# Minibinder variants against a DUF5615 domain-containing protein

Target, a DUF5615 domain-containing protein: MRWLLDEMLPPATAAELRNLGHDATTVVETGLGGSDDAAVYEAAREHGRVIVTEDFADYAALAAHSQAADEQPATIVFVRKQCHPRGSALGPALARQLHTWAVDNAVPYPGVHWP

Starting minibinder: PSKQEVIDAAEKLLELAKNAPDEDGRIKRMIRDTKRVLRAYKDADDGDKEDVEELMKEVLYMMLNLLNNIPTLSPEQKKIKARVIKFKAQL

Co-folded model of the target and the binder:
Amino acid sequence: MRWLLDEMLPPATAAELRNLGHDATTVVETGLGGSDDAAVYEAAREHGRVIVTEDFADYAALAAHSQAADEQPATIVFVRKQCHPRGSALGPALARQLHTWAVDNAVPYPGVHWP
Amino acid sequence: PSKQEVIDAAEKLLELAKNAPDEDGRIKRMIRDTKRVLRAYKDADDGDKEDVEELMKEVLYMMLNLLNNIPTLSPEQKKIKARVIKFKAQL
């Protein structure tokens, strides 16, 4: 699956997703570091990447706005901090969960997923 | 809106959405995701007001996402959509 990880997520998550055979990149690696959520969202829409974020409200609002404008929203996977290990274990654990989700959702619907 | 008002609207929507046309399985998957966030919302500690409010916003967004993917809304579903929009405006 083609991924775009929000810059608040560990870089190790993208690295582990690549090891699992995914096309994973981060906001920083795409040159969008420090960009607002709208710029990240539009880049994902244009390049067909699934966004991974802990910021549900901002990205869900962007997806809703795209749909109201009769545009296909970006695909967004929401990640809750409370459901994951802290520290250095977070990156690999998240990557394994995203991999499992991608296996179960090979053609995900556009818009917001609450896994 | 109250926690119970949001729960009641979500449960009614999920009941009605089972009958919507679903050629590619999209509606079924959206129902599954909406049930998951609704469960988390129901189970949330009401003393944690920040978490409850965050989950409320997530339930409302997932309900609207589902409604926007039903091709033809019934009168009951249109009423729920209007309620969701009103609830979101209060947040």

All structures and effects on binding described here are computed predictions, not measurements.

## Target R80 and the face of binder helix 2

Round 1 tests D51E in binder helix 3, where D51 forms a salt bridge with target R80. The variant is predicted to behave much like the starting design, which remains the baseline, the best design so far. E51 keeps the salt bridge, suggesting that either acidic side chain can reach the flexible arginine.

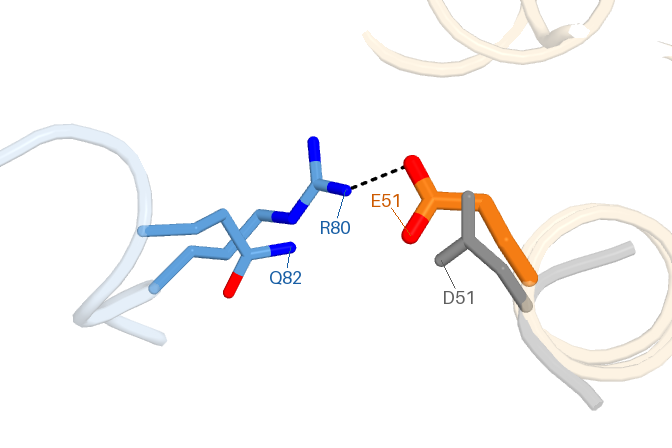
D51E beside target R80 and Q82, with the old side chain in gray, the new one in orange and target residues in blue. Each close-up shows one of several predicted models, with close polar atoms joined by dashes; the text follows the consensus of the predictions, so the two can differ.

Round 2 tests M30I+Y41F in helix 2. M30 rests against target Y109, while Y41 has no lasting target contact. On this prediction, the pair would make binding far weaker, and it is dropped. The variant cannot be placed reliably on the target. A β-branched isoleucine may fit the Y109 ring less well than flexible methionine, but this round does not separate the two mutations.

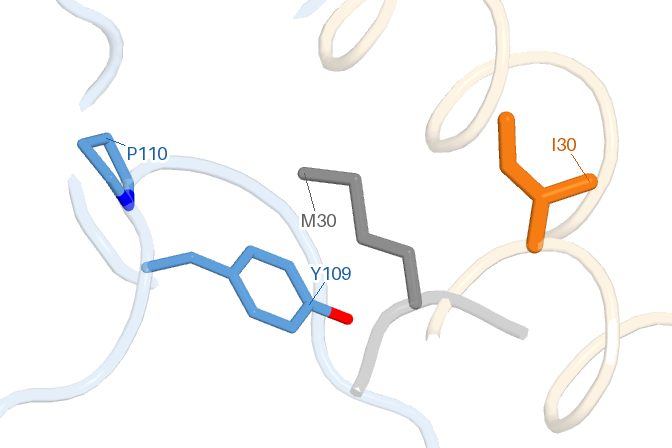
M30I near target Y109 and P110, with the variant superimposed on the baseline pose.

Round 3 combines M30W+N68D, changing the same methionine and a helix 3 asparagine that grazes target Q67. Predicted affinity is lower than the baseline's. W30 still meets target Y109 and D68 still grazes Q67, so the contacts do not explain the loss. The bulky indole or the new charge could be responsible.

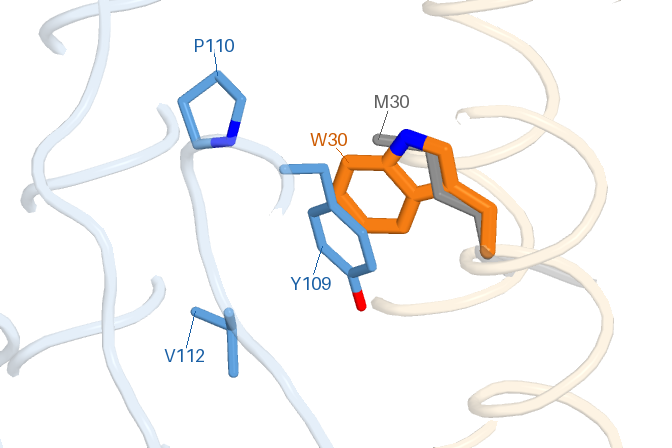
M30W with target Y109, P110 and V112.

Round 4 introduces R29T+D33H in helix 2. R29 lies against target Y109 and hydrogen-bonds to N105 and the D104 backbone. Binder D33 touches target W114 and hydrogen-bonds to its backbone and to Y109. Taken as a pair, the mutations appear to strongly disfavor predicted binding. No reliable complex emerges, plausibly because neither a short threonine nor a largely neutral histidine can reproduce these hydrogen bonds.

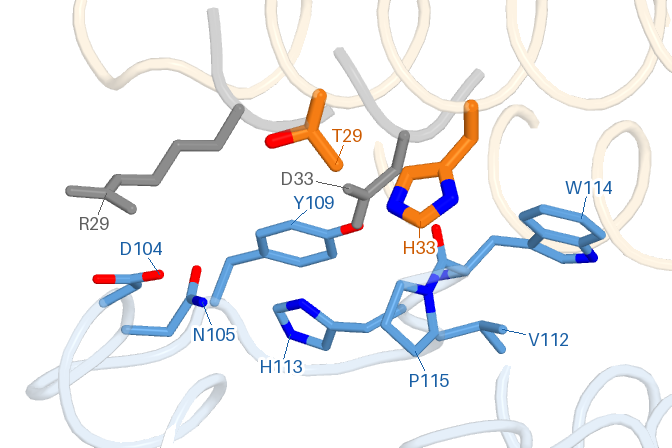
R29T+D33H overlaid on the baseline pose, with target D104, N105, Y109 and V112 to P115.

Round 5 tests V37L+N69K. V37, in helix 2, contacts target W114, and N69, in helix 3, only brushes target Q67. There is reason to expect that the pair makes binding much weaker. L37 still touches W114, while K69 has no steady partner. Binder D33 and R36 lose their contacts with W114, binder E58 and Y61 now lie against it, and E58 gains a salt bridge to target R80. The larger leucine may displace the tryptophan from its seat on helix 2, although an effect of N69K cannot be excluded.

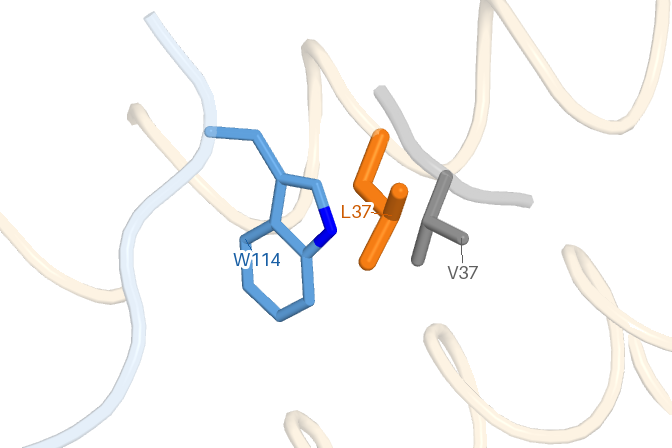
V37L beside target W114.

## Binder helix 2 along target Y109, and outlying positions

Round 6 applies R26T+R32V to helix 2 of the still unchanged starting design. R26 leans on target Y109, and R32 hydrogen-bonds to target N105. The variant is predicted to behave as an improved binder and becomes the baseline. T26 keeps the Y109 contact, whereas V32 has no steady one, so its hydrogen bond to N105 seems dispensable. The contacts offer no clear cause for the gain. Reduced charge repulsion along an arginine-rich helix is one possibility, and neither mutation can be credited alone.

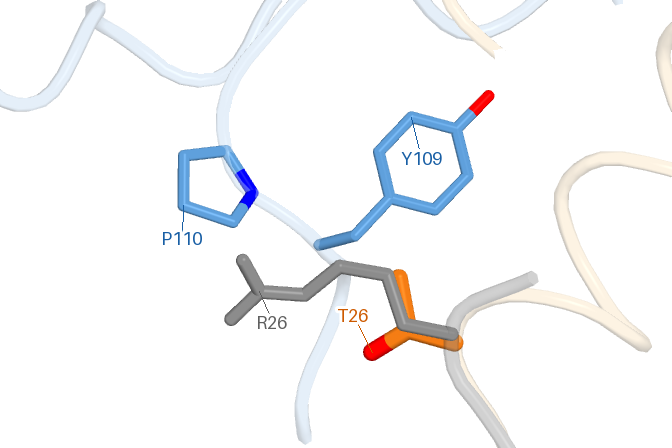
R26T with target Y109 and P110.

Round 7 adds R29N+R36L. In the new baseline, R29 lies against target Y109, and R36 against target W114 and P115. On this prediction, the pair would make binding far weaker, and it is not kept. N29 and L36 retain those partners, leaving the loss unexplained by contacts. The reach or positive charge of at least one arginine may matter near the target's C-terminus.

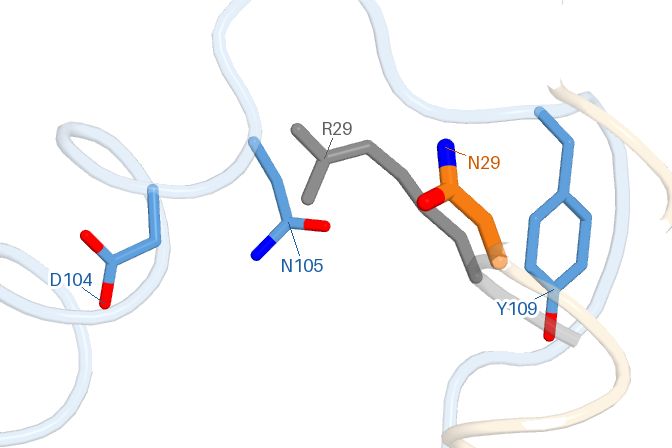
R29N with target D104, N105 and Y109.

Round 8 tests K28E+D51E. K28, in helix 2, makes no persistent target contact, and D51 pairs with target R80. Computed affinity is similar to that of the baseline, which stays in place. E28 finds no partner and E51 again holds the salt bridge. The charge reversal is probably tolerated because position 28 lies outside the interface.

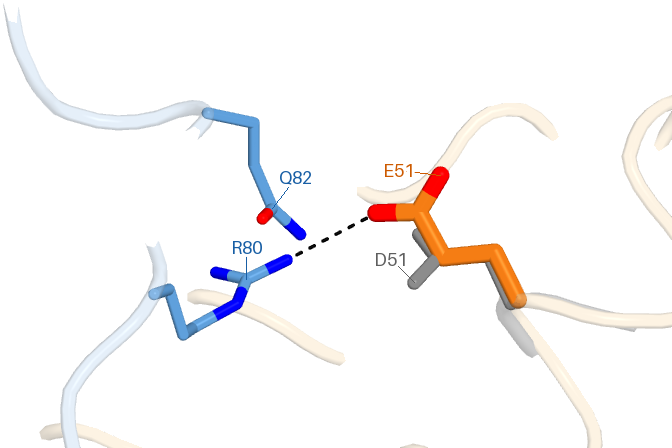
D51E with target R80 and Q82.

Round 9 makes the single mutation D33F. Here D33 touches target H113 and W114 and hydrogen-bonds to Y109, H113 and the W114 backbone. Taken on its own, D33F appears to disfavor modelled binding severely. The binder no longer adopts a dependable position on the target. A phenyl ring cannot replace these hydrogen bonds and probably crowds a site suited to a small carboxylate, a reading also consistent with D33H in round 4.

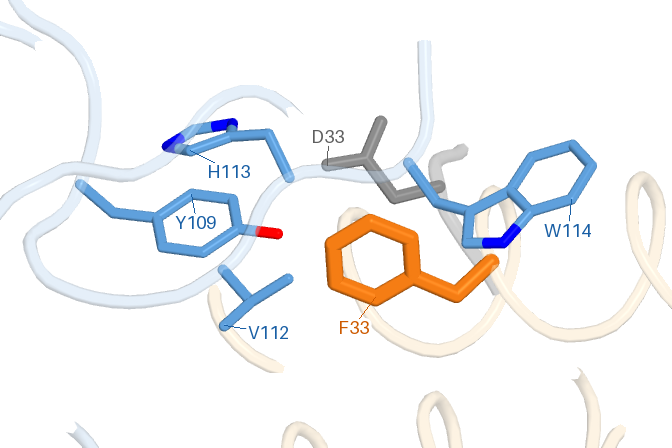
D33F superimposed on the baseline pose, with target Y109, V112, H113 and W114.

Round 10 tests A9L in helix 1, where A9 has no regular contact with the target. There is reason to expect binding that is neither stronger nor weaker, and the baseline is retained. L9 does not engage the target either, which likely explains why the added bulk matters little.

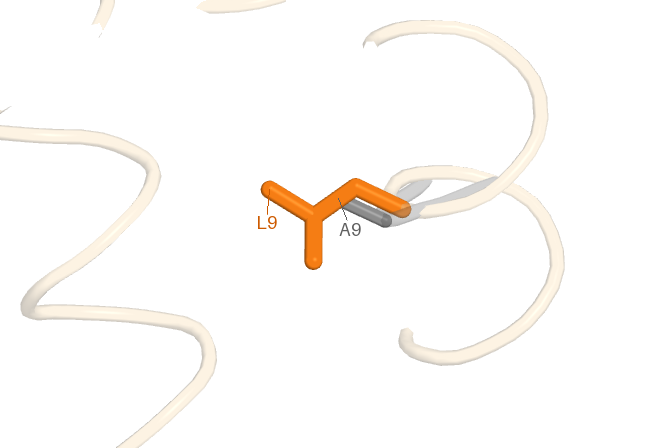
A9L, with no target residue close enough to be drawn.

Round 11 examines M30I alone, replacing the methionine that rests on target Y109. The variant is predicted to behave as a severely compromised binder. Its placement is again uncertain, and M30I could by itself account for the result of round 2. Together with round 3, this suggests that hydrophobicity is not enough, and that Y109 is best met by a slender, unbranched side chain at binder position 30.

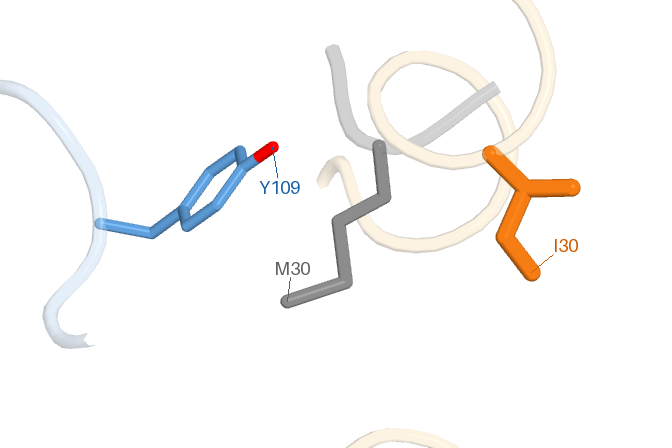
M30I beside target Y109.

## The surface around target W114

Round 12 tests A40G in helix 2, where the alanine methyl group touches target W114. On this prediction, A40G would make binding much weaker. G40 loses that contact, and binder D33 loses both its hold on W114 and its hydrogen bond to target H113. Binder R36 gains a hydrogen bond to the target P115 backbone, while binder E58 pairs with target R80 and lies against W114. The rearrangement resembles round 5. The methyl group may help seat the indole, and glycine may also loosen the helix.

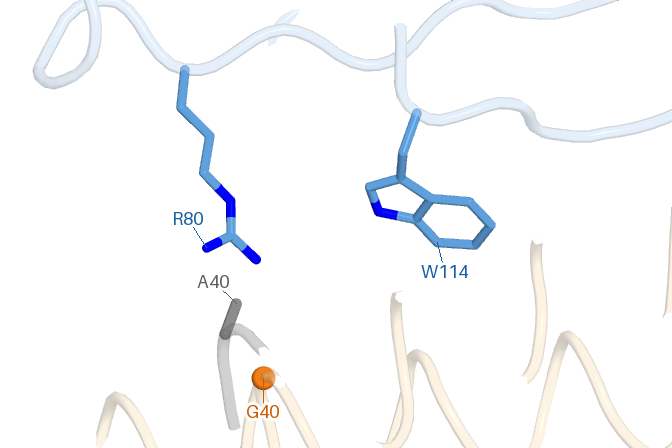
A40G with target R80 and W114.

Round 13 introduces V37A, shortening another side chain that meets target W114. Predicted affinity is lower than the baseline's, so valine stays. A37 still reaches W114, and binder M62 now touches it too. Binder Y61 trades target V112 for target A57 and A61, and binder R36 parts from target P115. With round 5, this suggests that valine is close to the preferred size, alanine filling too little space and leucine perhaps too much.

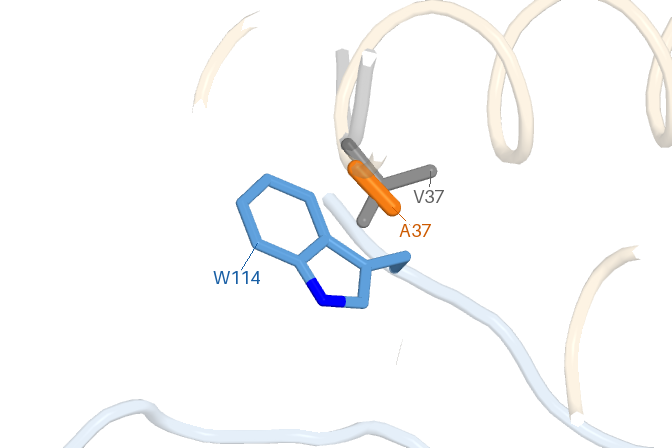
V37A beside target W114.

## Binder helix 3 at target V112 and F56

Round 14 tests N65Q in helix 3, where N65 only skims target Q67, Y109 and V112. Taken on its own, N65Q appears to favor predicted binding, and it joins the baseline. Q65 lies against V112 and hydrogen-bonds to its backbone, although binder D33 loses its bond to the target W114 backbone. The extra methylene probably brings the amide within reach of a backbone group that asparagine cannot engage.

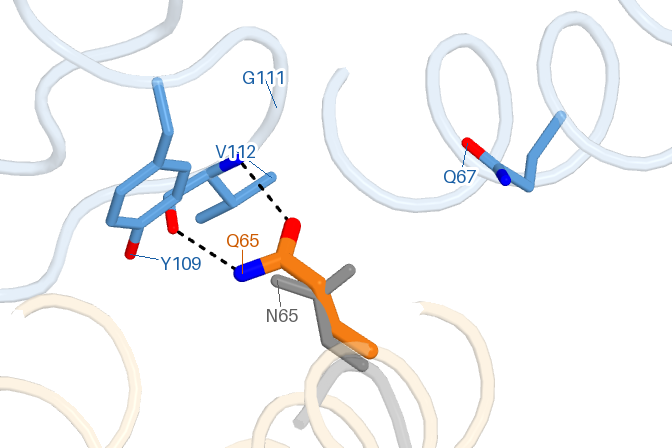
N65Q with target Q67, Y109, G111 and V112.

Round 15 combines V37E+Y61I. V37 contacts target W114, while binder Y61 contacts target F56, A60 and V112 and hydrogen-bonds to the A60 backbone. There is reason to expect far weaker binding, and the pair is set aside. E37 still touches W114, and I61 touches A60 and W114. Binder D33 and R36 no longer lie against W114, and D33 loses its bond to target H113. New hydrogen bonds join binder R29 and R36 to the target backbone at V107 and W114, respectively, and binder E58 pairs with target R80. A charge against the indole is a plausible cause, though the mutations are not separated.

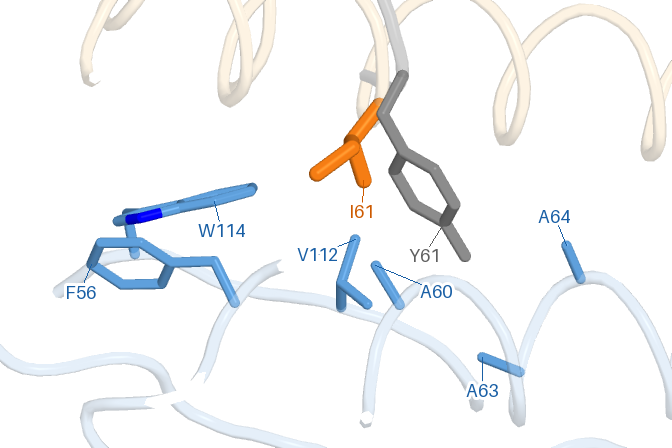
Y61I with target F56, A60, A63, A64, V112 and W114.

Round 16 tests Y61V, replacing the tyrosine that spans target F56, A60 and V112. The variant is predicted to bind about as well as the baseline, and Y61 is retained. V61 contacts only F56, which binder M62 now also touches, perhaps in compensation. This tolerance of a small branched residue points toward V37E as the main liability in round 15, without proving it.

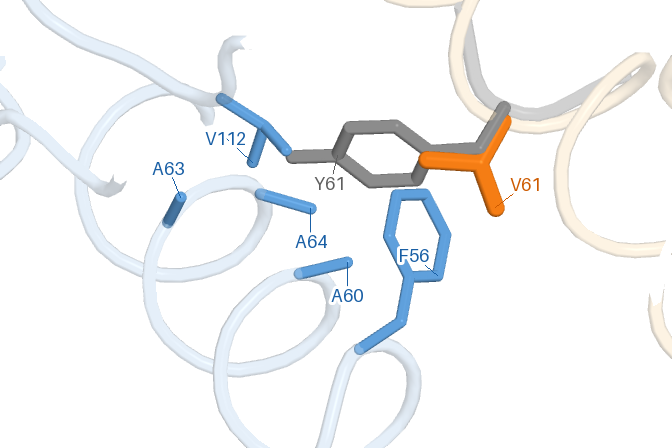
Y61V with target F56, A60, A63, A64 and V112.

## The interface as a whole

The best design in the series is R26T+R32V+N65Q, which is predicted to bind far better than the starting design and has a confidently modelled interface.

Final sequence: PSKQEVIDAAEKLLELAKNAPDEDGTIKRMIVDTKRVLRAYKDADDGDKEDVEELMKEVLYMMLQLLNNIPTLSPEQKKIKARVIKFKAQL

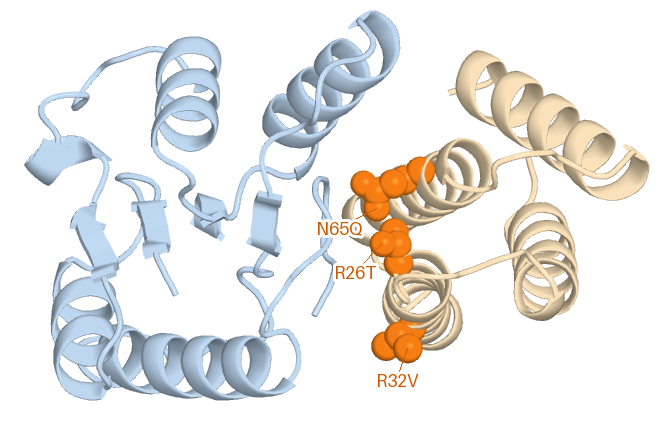
The whole final complex, with the target in pale blue, the binder in pale orange and the side chains changed by R26T+R32V+N65Q as orange spheres.

The predictions favor a binder whose helix 2 closely fits the target's C-terminal loop, from Y109 to P115. The best-supported binder residues are a flexible methionine at 30 against target Y109, an aspartate at 33 bonding to target Y109 and H113, and small nonpolar V37 and A40 against target W114. Binder R29 and R36 are best kept, and T26 with V32 is favored, although all four positions are tested only in pairs.

On helix 3, the predictions favor glutamine at 65, long enough to reach the target V112 backbone. Position 51 accepts either acid opposite target R80, and position 61 accepts tyrosine or valine against target F56. Binder E58 contacts target F56, F78 and W114 but is never varied. The changes to avoid are branching or, less certainly, bulk at 30, rings at 33, glycine at 40, and a smaller or probably a larger or charged residue at 37.